# Fitting a Minibinder to a Bacterial Amidohydrolase-Related Protein

A binder that covers a protein surface must compensate for the water it displaces. Nonpolar side chains need close packing, while buried polar groups need new hydrogen-bond partners. The site considered here, on a bacterial amidohydrolase-related domain-containing protein, poses both problems, because leucine-rich helices lie beside an accessible β-strand. All structures and outcomes below come from computation rather than measurement.

Target sequence: MKSDALLAGLKLIGSKGLSFDLQLIPGLIPATCEILQDVPNTKVALCHAGSPHDRSVSGLKDFSRSIAGLANLKNVTCKLSGLGMFDHNWTPESITPIVDTCLNQFGENRCMFGSNFPVDSLYSNYSKLVKSYKDIIPDDCHLSVFYSVAKHFYFDKV

Starting binder sequence: MILLKILKFVLKKPKSGEIVLAFYFDDDDDDDSEPIIMVSQPMPNTEENRKILKEIAKAFMKS

The two are predicted to dock like this:
């Protein structure tokens, strides 16, 4: 019942030439994958790389397993956002495994940098975050991740 | 199969002159789970675009 309405709504978004941003907990990824495979013409941006909260070795392994299903869906693009914005103690080293996993799973052509800022906050933190992503992401991926993927996702016609 | 339940939808103004449609879904009725959040791309806040987002909201509410 509700899943039919959900599919109809998601298909309508795509038929209007719109995308949507998706934020979810990892436990809901399998059900979401089943839904999204039935709407291949609707573009989806996975926010915060799927919200990996557990950054231990075992947590990163579970993260990698969880997002593999979404990475198999060609209409899903990984948005590298929020990984360090909500944690004052983040370092480039603390987010490197997450960024590397996303690049490996989605490929450089389906990963994009995404600011999670409201306009009015954290310019110094924003500059640090952007510099950290540039240092982590291989130079030959920069055009894709910082420009081309987002341009295609938001501005090119499907 | 997990049955997703729509909690609410909200027309939001992320910044002046723009509008989005946000949807909140839950995988049960218990309130303990965190919702799935879906947000449309931002659009100019015009009457025509509000009608489009309301049409999408109606599609999610059909049973």
């Amino acid at each position: 019942m509700k899943s039919d309405a959900l599919l109809a709504g998601l298909k309508l978004i795509g038929s209007k030439g719109l995308s949507f941003d998706l934020q979810l907990i990892p436990g809901l990824i399998p059900a979401t994958c089943e839904i999204l495979q039935d709407v291949p013409n609707t573009k989806v941006a996975l926010c915060h790389a799927g919200s990996p909260h557990d950054r231990s070795v075992s947590g990163l392994k579970d993260f990698s397993r969880s997002i593999a299903g979404l990475a198999n869906l060609k209409n899903v693009t990984c948005k590298l956002s929020g990984l360090g914005m909500f944690d004052h103690n983040w370092t480039p080293e603390s987010i490197t495994p997450i960024v590397d996993t996303c690049l490996n799973q989605f490929g450089e052509n389906r990963c994009m940098f995404g600011s999670n800022f409201p306009v009015d906050s954290l310019y110094s933190n924003y500059s640090k975050l952007v510099k950290s992503y540039k240092d982590i992401i291989p130079d030959d991926c920069h055009l894709s991740v910082f420009y081309s993927v987002a341009k295609h996702f938001y501005f090119d016609k499907v | 199969m997990i049955l997703l339940k729509i909690l609410k939808f909200v027309l939001k103004k992320p910044k002046s002159g723009e509008i989005v449609l946000a949807f909140y879904f839950d995988d049960d009725d218990d309130d303990d789970s965190e919702p799935i959040i879906m947000v449309s791309q931002p659009m100019p806040n015009t009457e025509e675009n509000r009608k489009i987002l309301k049409e999408i909201a109606k599609a999610f509410m059909k049973s």

The 63-residue binder begins with its third strand paired to the target's backbone at Ser19, Asp21 and Gln23, and its helix against the target's first helix. Each mutant is made from the best design so far, the incumbent, and compared with it. Residues belong to the binder unless identified as the target's.

## The hydrophobic face

The first mutant combines Phe25→Val, Val39→Ala and Phe60→Trp. Phe25 packs against target Leu6, Val39 makes a backbone hydrogen bond with target Asp21, and Phe60 covers target Leu6, Gly9, Leu10 and Ile13. Predicted recognition of the target is poorer, and no reliable complex emerges. Smaller side chains may leave gaps, or the indole may crowd the target helix, but these effects cannot be separated.

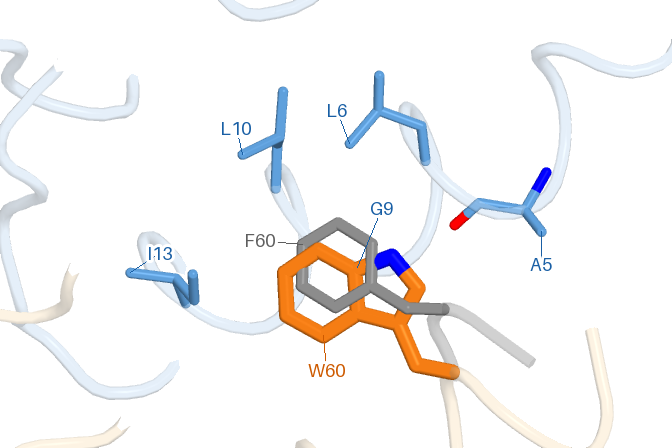
Phe60→Trp beside target Leu6, Gly9, Leu10 and Ile13, with the old side chain gray, the new one orange and target residues blue, as in all close-ups. Only one of the repeated predictions is pictured each time, with dashes for its possible hydrogen bonds; a bond that most other predictions lack is treated as absent in the text.

Ile36→Val shortens a third-strand side chain that touches target Leu24 and Leu28. With this swap, the binder is expected to bind about as before. Valine keeps only the Leu24 contact, suggesting that the touch on Leu28 contributes little. The incumbent stays.

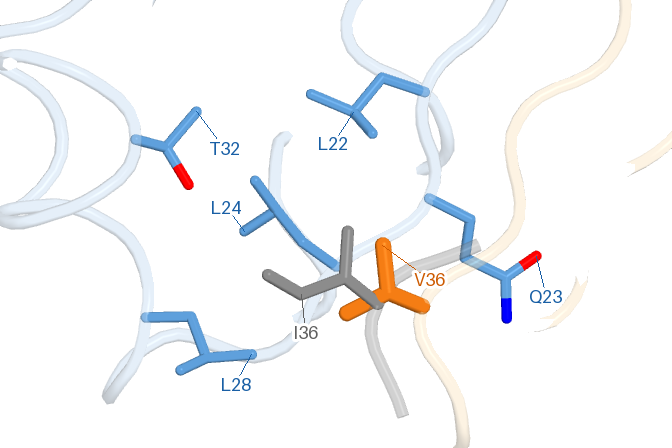
Ile36→Val with target Leu22, Leu24 and Leu28.

Ile56→Leu alters a helix residue lying against target Leu12 and Ile13. For this binder, the swap is predicted to hinder binding, and the model finds no convincing placement. Since the two residues are isomers, the position of the branch probably matters more than hydrophobicity alone.

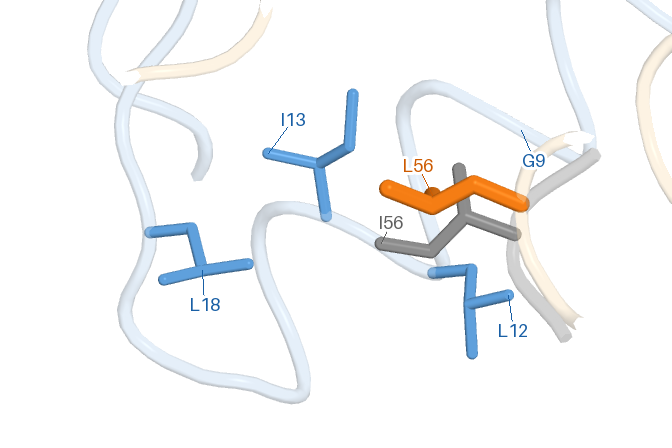
Ile56→Leu with target Gly9, Leu12 and Ile13.

Next come Met1→Ala, Met38→Phe and Ala59→Met. Met1 has no lasting contact, Met38 packs against target Phe20 and Leu22, and Ala59 grazes target Ala5, Ala8, Gly9 and Leu12. The modelled mutant performs worse than the incumbent, with its position on the target unresolved. Extra bulk at 38 or 59 could hold the surfaces apart.

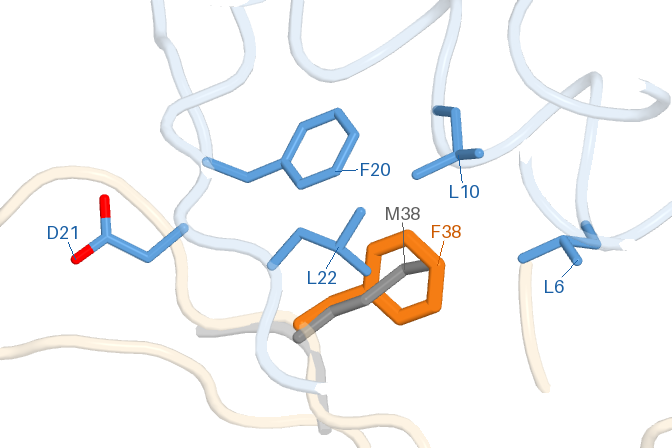
Met38→Phe with target Leu10, Phe20 and Leu22.

## The pairing strand and the amino-terminal loop

Leu4→Phe, Ile37→Glu and Gln41→Ser are made together. Leu4 touches target Ile35, while Ile37 packs on target Gln23 and pairs with its backbone. Gln41 packs on target Leu18 and hydrogen-bonds to target Ser19. The computed result is a gain in binding, and this mutant becomes the incumbent.

Phe4 touches both Ala31 and Ile35 of the target and forms a backbone hydrogen bond with target Met1. Glu37 and Ser41 keep the backbone pairing, although the packing on Gln23 and Leu18 goes. The ring's broader coverage is a plausible benefit, but no swap can be credited alone.

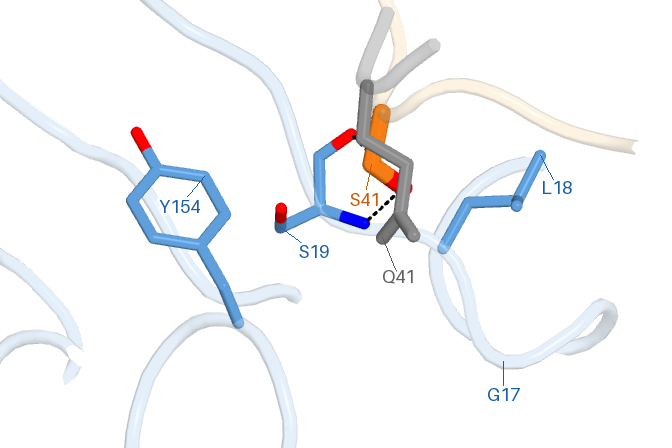
Gln41→Ser with target Gly17, Leu18 and Ser19.

The next mutant carries Phe25→Trp, Asp27→Asn and Glu37→Gln. Phe25 now touches target Met1 and Leu6, Asp27 brushes target Leu28, and Glu37 pairs with target Gln23. Versus the incumbent, it is predicted to bind worse. Gln37 adds a hydrogen bond to Gln23, but Trp25 moves to target Leu22, and both Ile2 and Phe4 lose target Ala31. The new bond apparently does not make up for the disturbed packing.

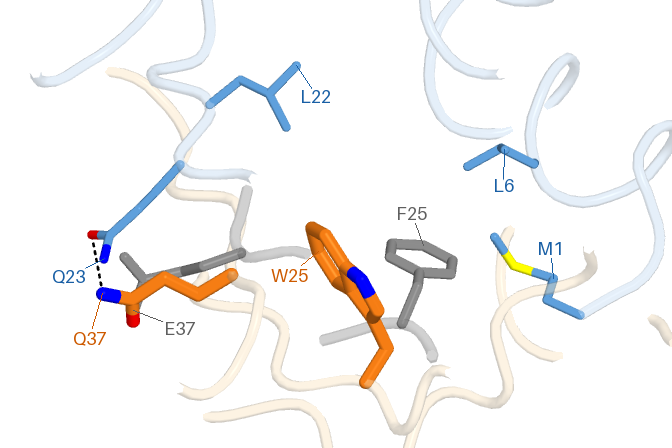
Glu37→Gln and Phe25→Trp with target Met1, Leu6, Leu22 and Gln23.

Met1→Phe, Ile36→Phe and Met43→Gln replace a residue that skims target Glu34, one that packs on target Leu24 and Leu28, and one that rests on target Leu18. Computed recognition is poorer. Yet Phe36 adds target Leu22, Phe4 gains target Leu28, and Gln43 still touches Leu18. The contacts do not explain the loss, though a polar amide may suit leucine less well than methionine does.

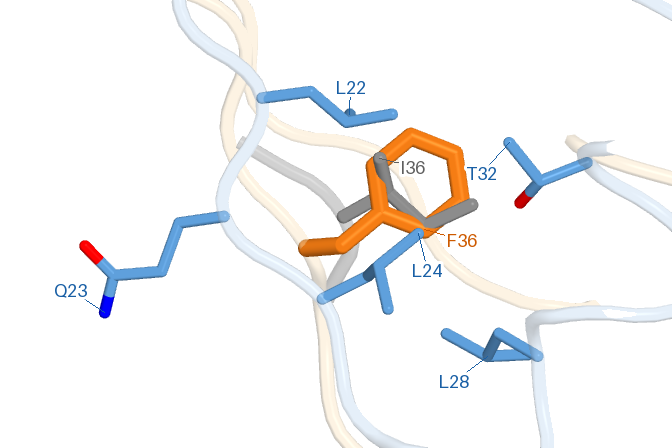
Ile36→Phe with target Leu22, Leu24 and Leu28.

Lys5→Val, Glu37→Thr and Ser40→Phe follow. Lys5 lies just within reach of target Met1, Glu37 pairs with target Gln23, and Ser40 lightly touches target Ser19 and Phe20. With these swaps, the binder is expected to bind far more loosely, and no dependable complex is found. A large ring at 40 might obstruct strand pairing, although the other swaps may contribute.

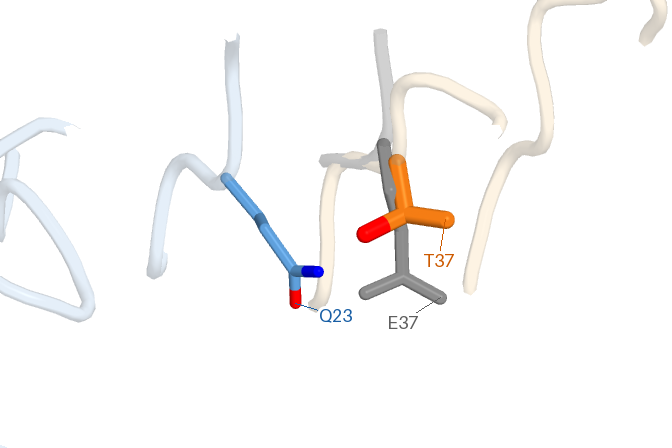
Glu37→Thr with target Gln23.

Leu3→Tyr changes a loop residue with only glancing contact to target Met1 and Ser3. The swap is predicted to be binding-neutral and is not kept. Tyrosine packs against target Met1, but a contact with a possibly mobile chain end may be worth little.

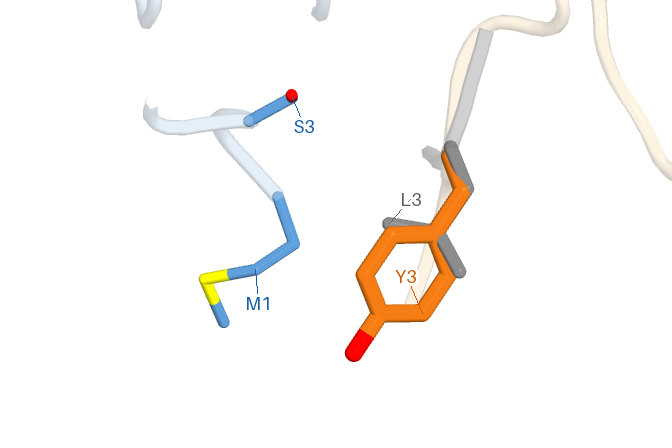
Leu3→Tyr with target Met1 and Ser3.

Ile36→Met puts an unbranched chain where isoleucine meets target Leu24 and Leu28. This form performs worse than the incumbent in the model. Methionine touches the same two leucines, while Phe4 loses target Ala31. In this setting, it may pay the cost of ordering a flexible chain without reaching any new partner.

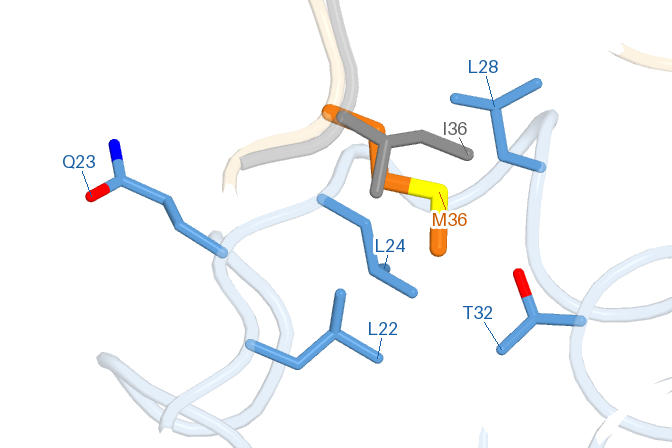
Ile36→Met with target Leu22, Leu24 and Leu28.

## The helix and its neighbouring strands

Phe23→Arg, Glu55→Tyr and Ile56→Thr are combined. Phe23 grazes target Ile13, Glu55 packs on target Leu12 and forms a salt bridge with target Lys16, and Ile56 covers target Leu12 and Ile13. The predicted result is a large loss of binding, with no credible docked arrangement. Tyrosine cannot preserve the charge pair, and the other swaps bring polar groups to a nonpolar surface, so all three are suspects.

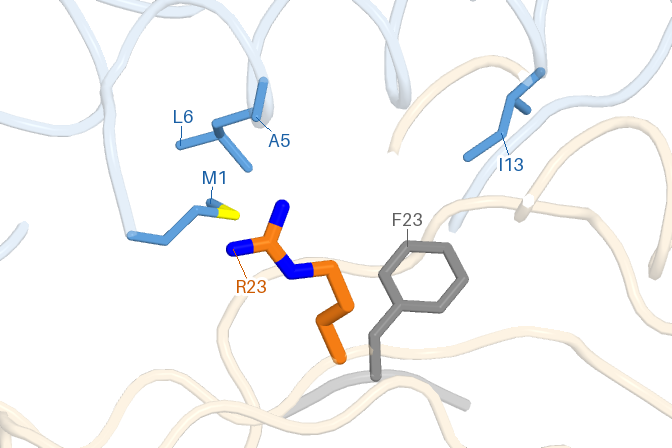
Phe23→Arg, with the mutant laid onto the earlier design's pose, near target Leu6 and Ile13.

Ala59→Thr slightly enlarges the helix residue that skims target Ala5, Ala8, Gly9 and Leu12. Versus the incumbent, the mutant is predicted to bind better, and it is carried forward. Thr59 packs against target Ala8 and Gly9, although Met38 loses a contact with target Leu10. These small target residues leave a shallow hollow on the helix, which threonine probably fills better than alanine.

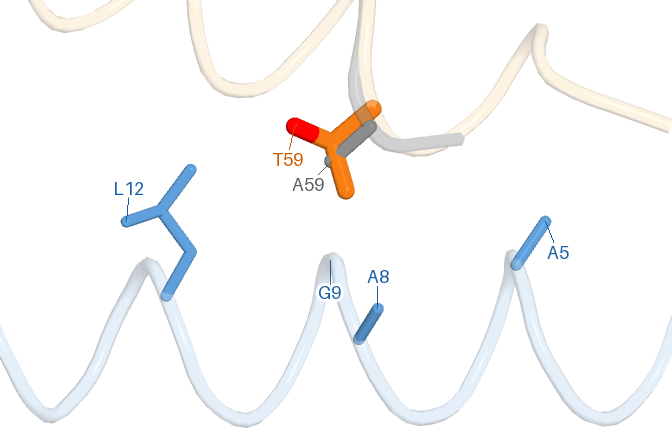
Ala59→Thr with target Ala5, Ala8, Gly9 and Leu12.

The next swaps are Met38→Val, Ser40→Thr and Lys54→Arg. Met38 packs on target Phe20 and Leu22, Ser40 brushes target Ser19 and Phe20, and Lys54 has no steady partner on the target. Predicted recognition is better, so all three enter the incumbent.

Val38 keeps Phe20 but releases Leu22, Thr40 reaches target Ile13, and Thr59 gains target Leu12. Arg54 makes no lasting contact. Valine and threonine are β-branched and favor extended backbones, so they may steady the pairing strand, but their separate contributions are unknown.

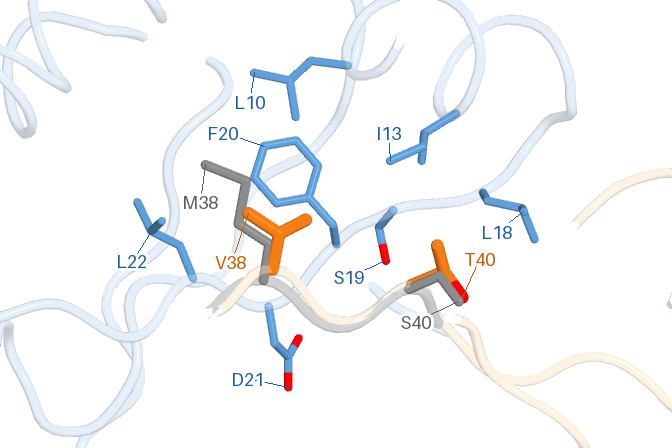
Met38→Val and Ser40→Thr with target Ile13, Ser19, Phe20 and Leu22.

Phe4→Val, Glu55→Asp and Phe60→Ser shorten three side chains. Phe4 touches target Ala31 and Ile35, Glu55 meets target Leu12 and Lys16, and Phe60 spans target Leu6, Gly9, Leu10 and Ile13. This binder is expected to bind far more loosely and cannot be placed with confidence. Removing two rings probably sacrifices much buried surface, and aspartate may fall short of the lysine.

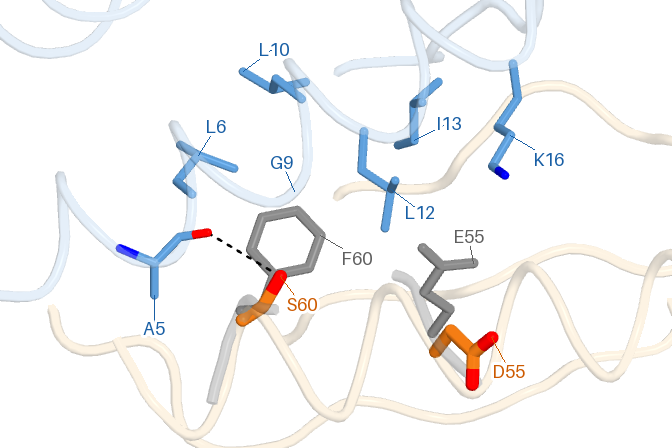
Phe60→Ser and Glu55→Asp with target Leu6, Leu10, Leu12, Ile13 and Lys16.

## The sheet and its flanking loops

Ile36→Met is tried in the present incumbent, where isoleucine still touches target Leu24 and Leu28. Here the swap is predicted to help binding, and it is kept. Met36 packs against target Leu6, Leu22, Leu24 and Thr32. Phe4 gains target Leu28 and a backbone hydrogen bond to target Ser3, while Val38 gains target Leu10.

The same swap lost ground earlier, before the changes at 38, 40, 54 and 59. One reasonable inference is that shortening residue 38 frees space near target Leu22 for the methionine. The value of a swap can depend on the rest of the sequence.

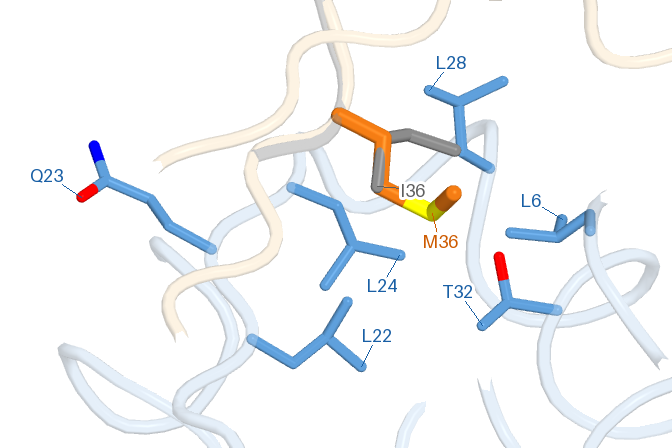
Ile36→Met with target Leu6, Leu22, Leu24 and Thr32.

Glu37→Pro alters the residue paired with the backbone of target Gln23. The modelled mutant performs far worse than the incumbent. A backbone bond to Gln23 survives, but Ile2 loses target Ala31, Phe4 loses its bond to target Ser3, and Met36 loses target Leu6. Proline lacks an amide hydrogen and restricts the backbone, so it probably distorts the strand and displaces nearby packing.

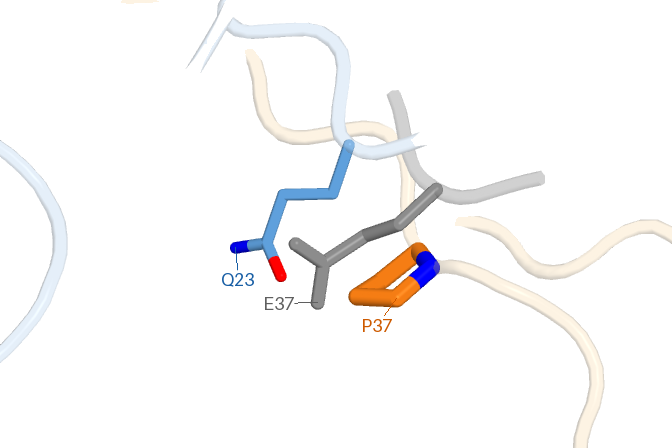
Glu37→Pro with target Gln23.

Val39→Thr exchanges a methyl group for a hydroxyl on the residue paired with target Asp21. The computed result is a loss in binding relative to the incumbent. The pairing persists, but Phe4 loses its bond to target Ser3. The local contacts offer no clear explanation, though the position may prefer a fully nonpolar side chain.

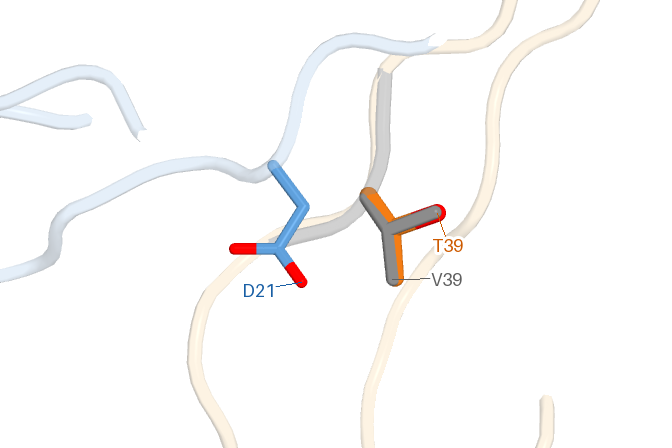
Val39→Thr with target Asp21.

Tyr24→Phe removes a hydroxyl from a second-strand residue with no steady target contact. The mutant is predicted to bind worse than the incumbent. Phe24 also stays clear of the target, yet Phe4 loses its bond to target Ser3 and Met36 loses target Leu24. The effect is presumably indirect, perhaps through the binder's own fold.

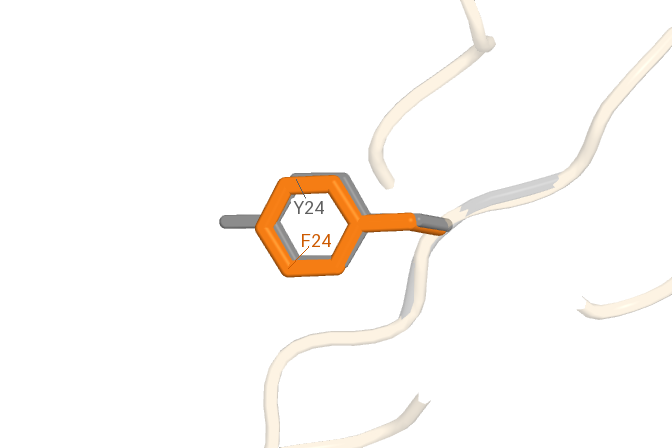
Tyr24→Phe, with no target residue close enough to be drawn.

Phe4→Gln, Met43→Leu and Glu55→Gln are made together. Phe4 bonds to target Ser3 and packs on target Leu6, Leu28, Ala31 and Ile35. Met43 rests on target Leu18, and Glu55 meets target Leu12 and Lys16. Predicted recognition is far poorer.

Gln4 touches only target Lys2, Ile2 loses target Ala31, and Met36 loses target Leu6 and Leu24. Leu43 keeps its contact, while Gln55 replaces the salt bridge with a neutral hydrogen bond. The vacated hydrophobic patch and the missing charge pair are both likely contributors.

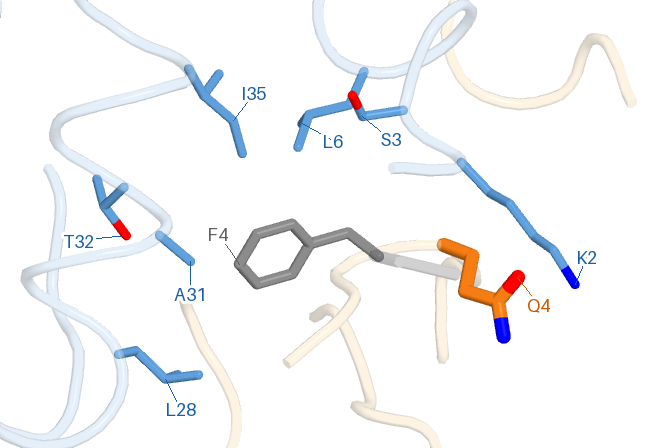
Phe4→Gln with target Lys2, Leu6, Leu28, Ala31 and Ile35.

## The assembled interface

The best design carries Leu4→Phe, Ile36→Met, Ile37→Glu, Met38→Val, Ser40→Thr, Gln41→Ser, Lys54→Arg and Ala59→Thr. It is predicted to bind far better than the starting binder, with a confidently modelled interface.

Final binder sequence: MILFKILKFVLKKPKSGEIVLAFYFDDDDDDDSEPMEVVTSPMPNTEENRKILREIAKTFMKS

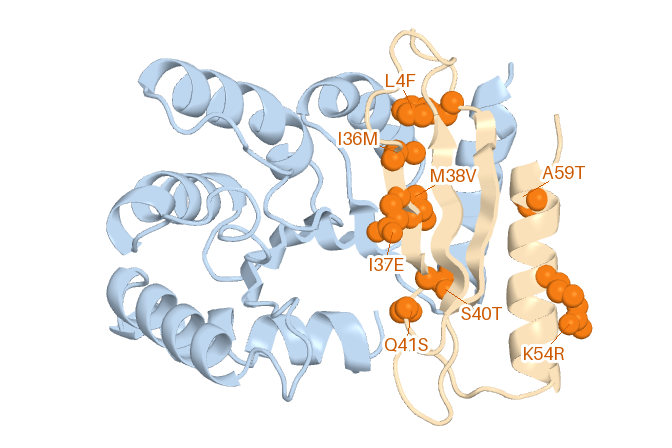
The final complex, with the target pale blue, the binder pale orange and side chains that differ from the start as orange spheres.

## What this target asks of a binder

The predictions favor a regular strand that pairs with target Ser19, Asp21 and Gln23 through Ser41, Val39 and Glu37. Along it, compact Val38 and Thr40 meet target Leu10, Phe20 and Ile13. In that setting, flexible Met36 suits the space among target Leu6, Leu22, Leu24 and Thr32.

Around the strand, the favored designs cover the target's helices with closely fitted side chains. Phe4 spans target Leu6, Leu28, Ala31 and Ile35, while Phe25 and Phe60 also meet Leu6. On the binder's helix, the preferred residues are β-branched Ile56 against target Leu12 and Ile13, small Thr59 over target Ala8 and Gly9, and negatively charged Glu55 opposite target Lys16. The evidence for positions 4, 25, 38, 40, 41, 55 and 60 comes from combined swaps and is less certain.

The predictions argue against proline at 37, threonine at 39, leucine at 56 and removal of the Tyr24 hydroxyl. More tentatively, they disfavor large rings at 38 and 40, tryptophan at 25 or 60, and small or polar replacements for the interface phenylalanines. An added contact is favored only when the surrounding packing and strand pairing can accommodate it.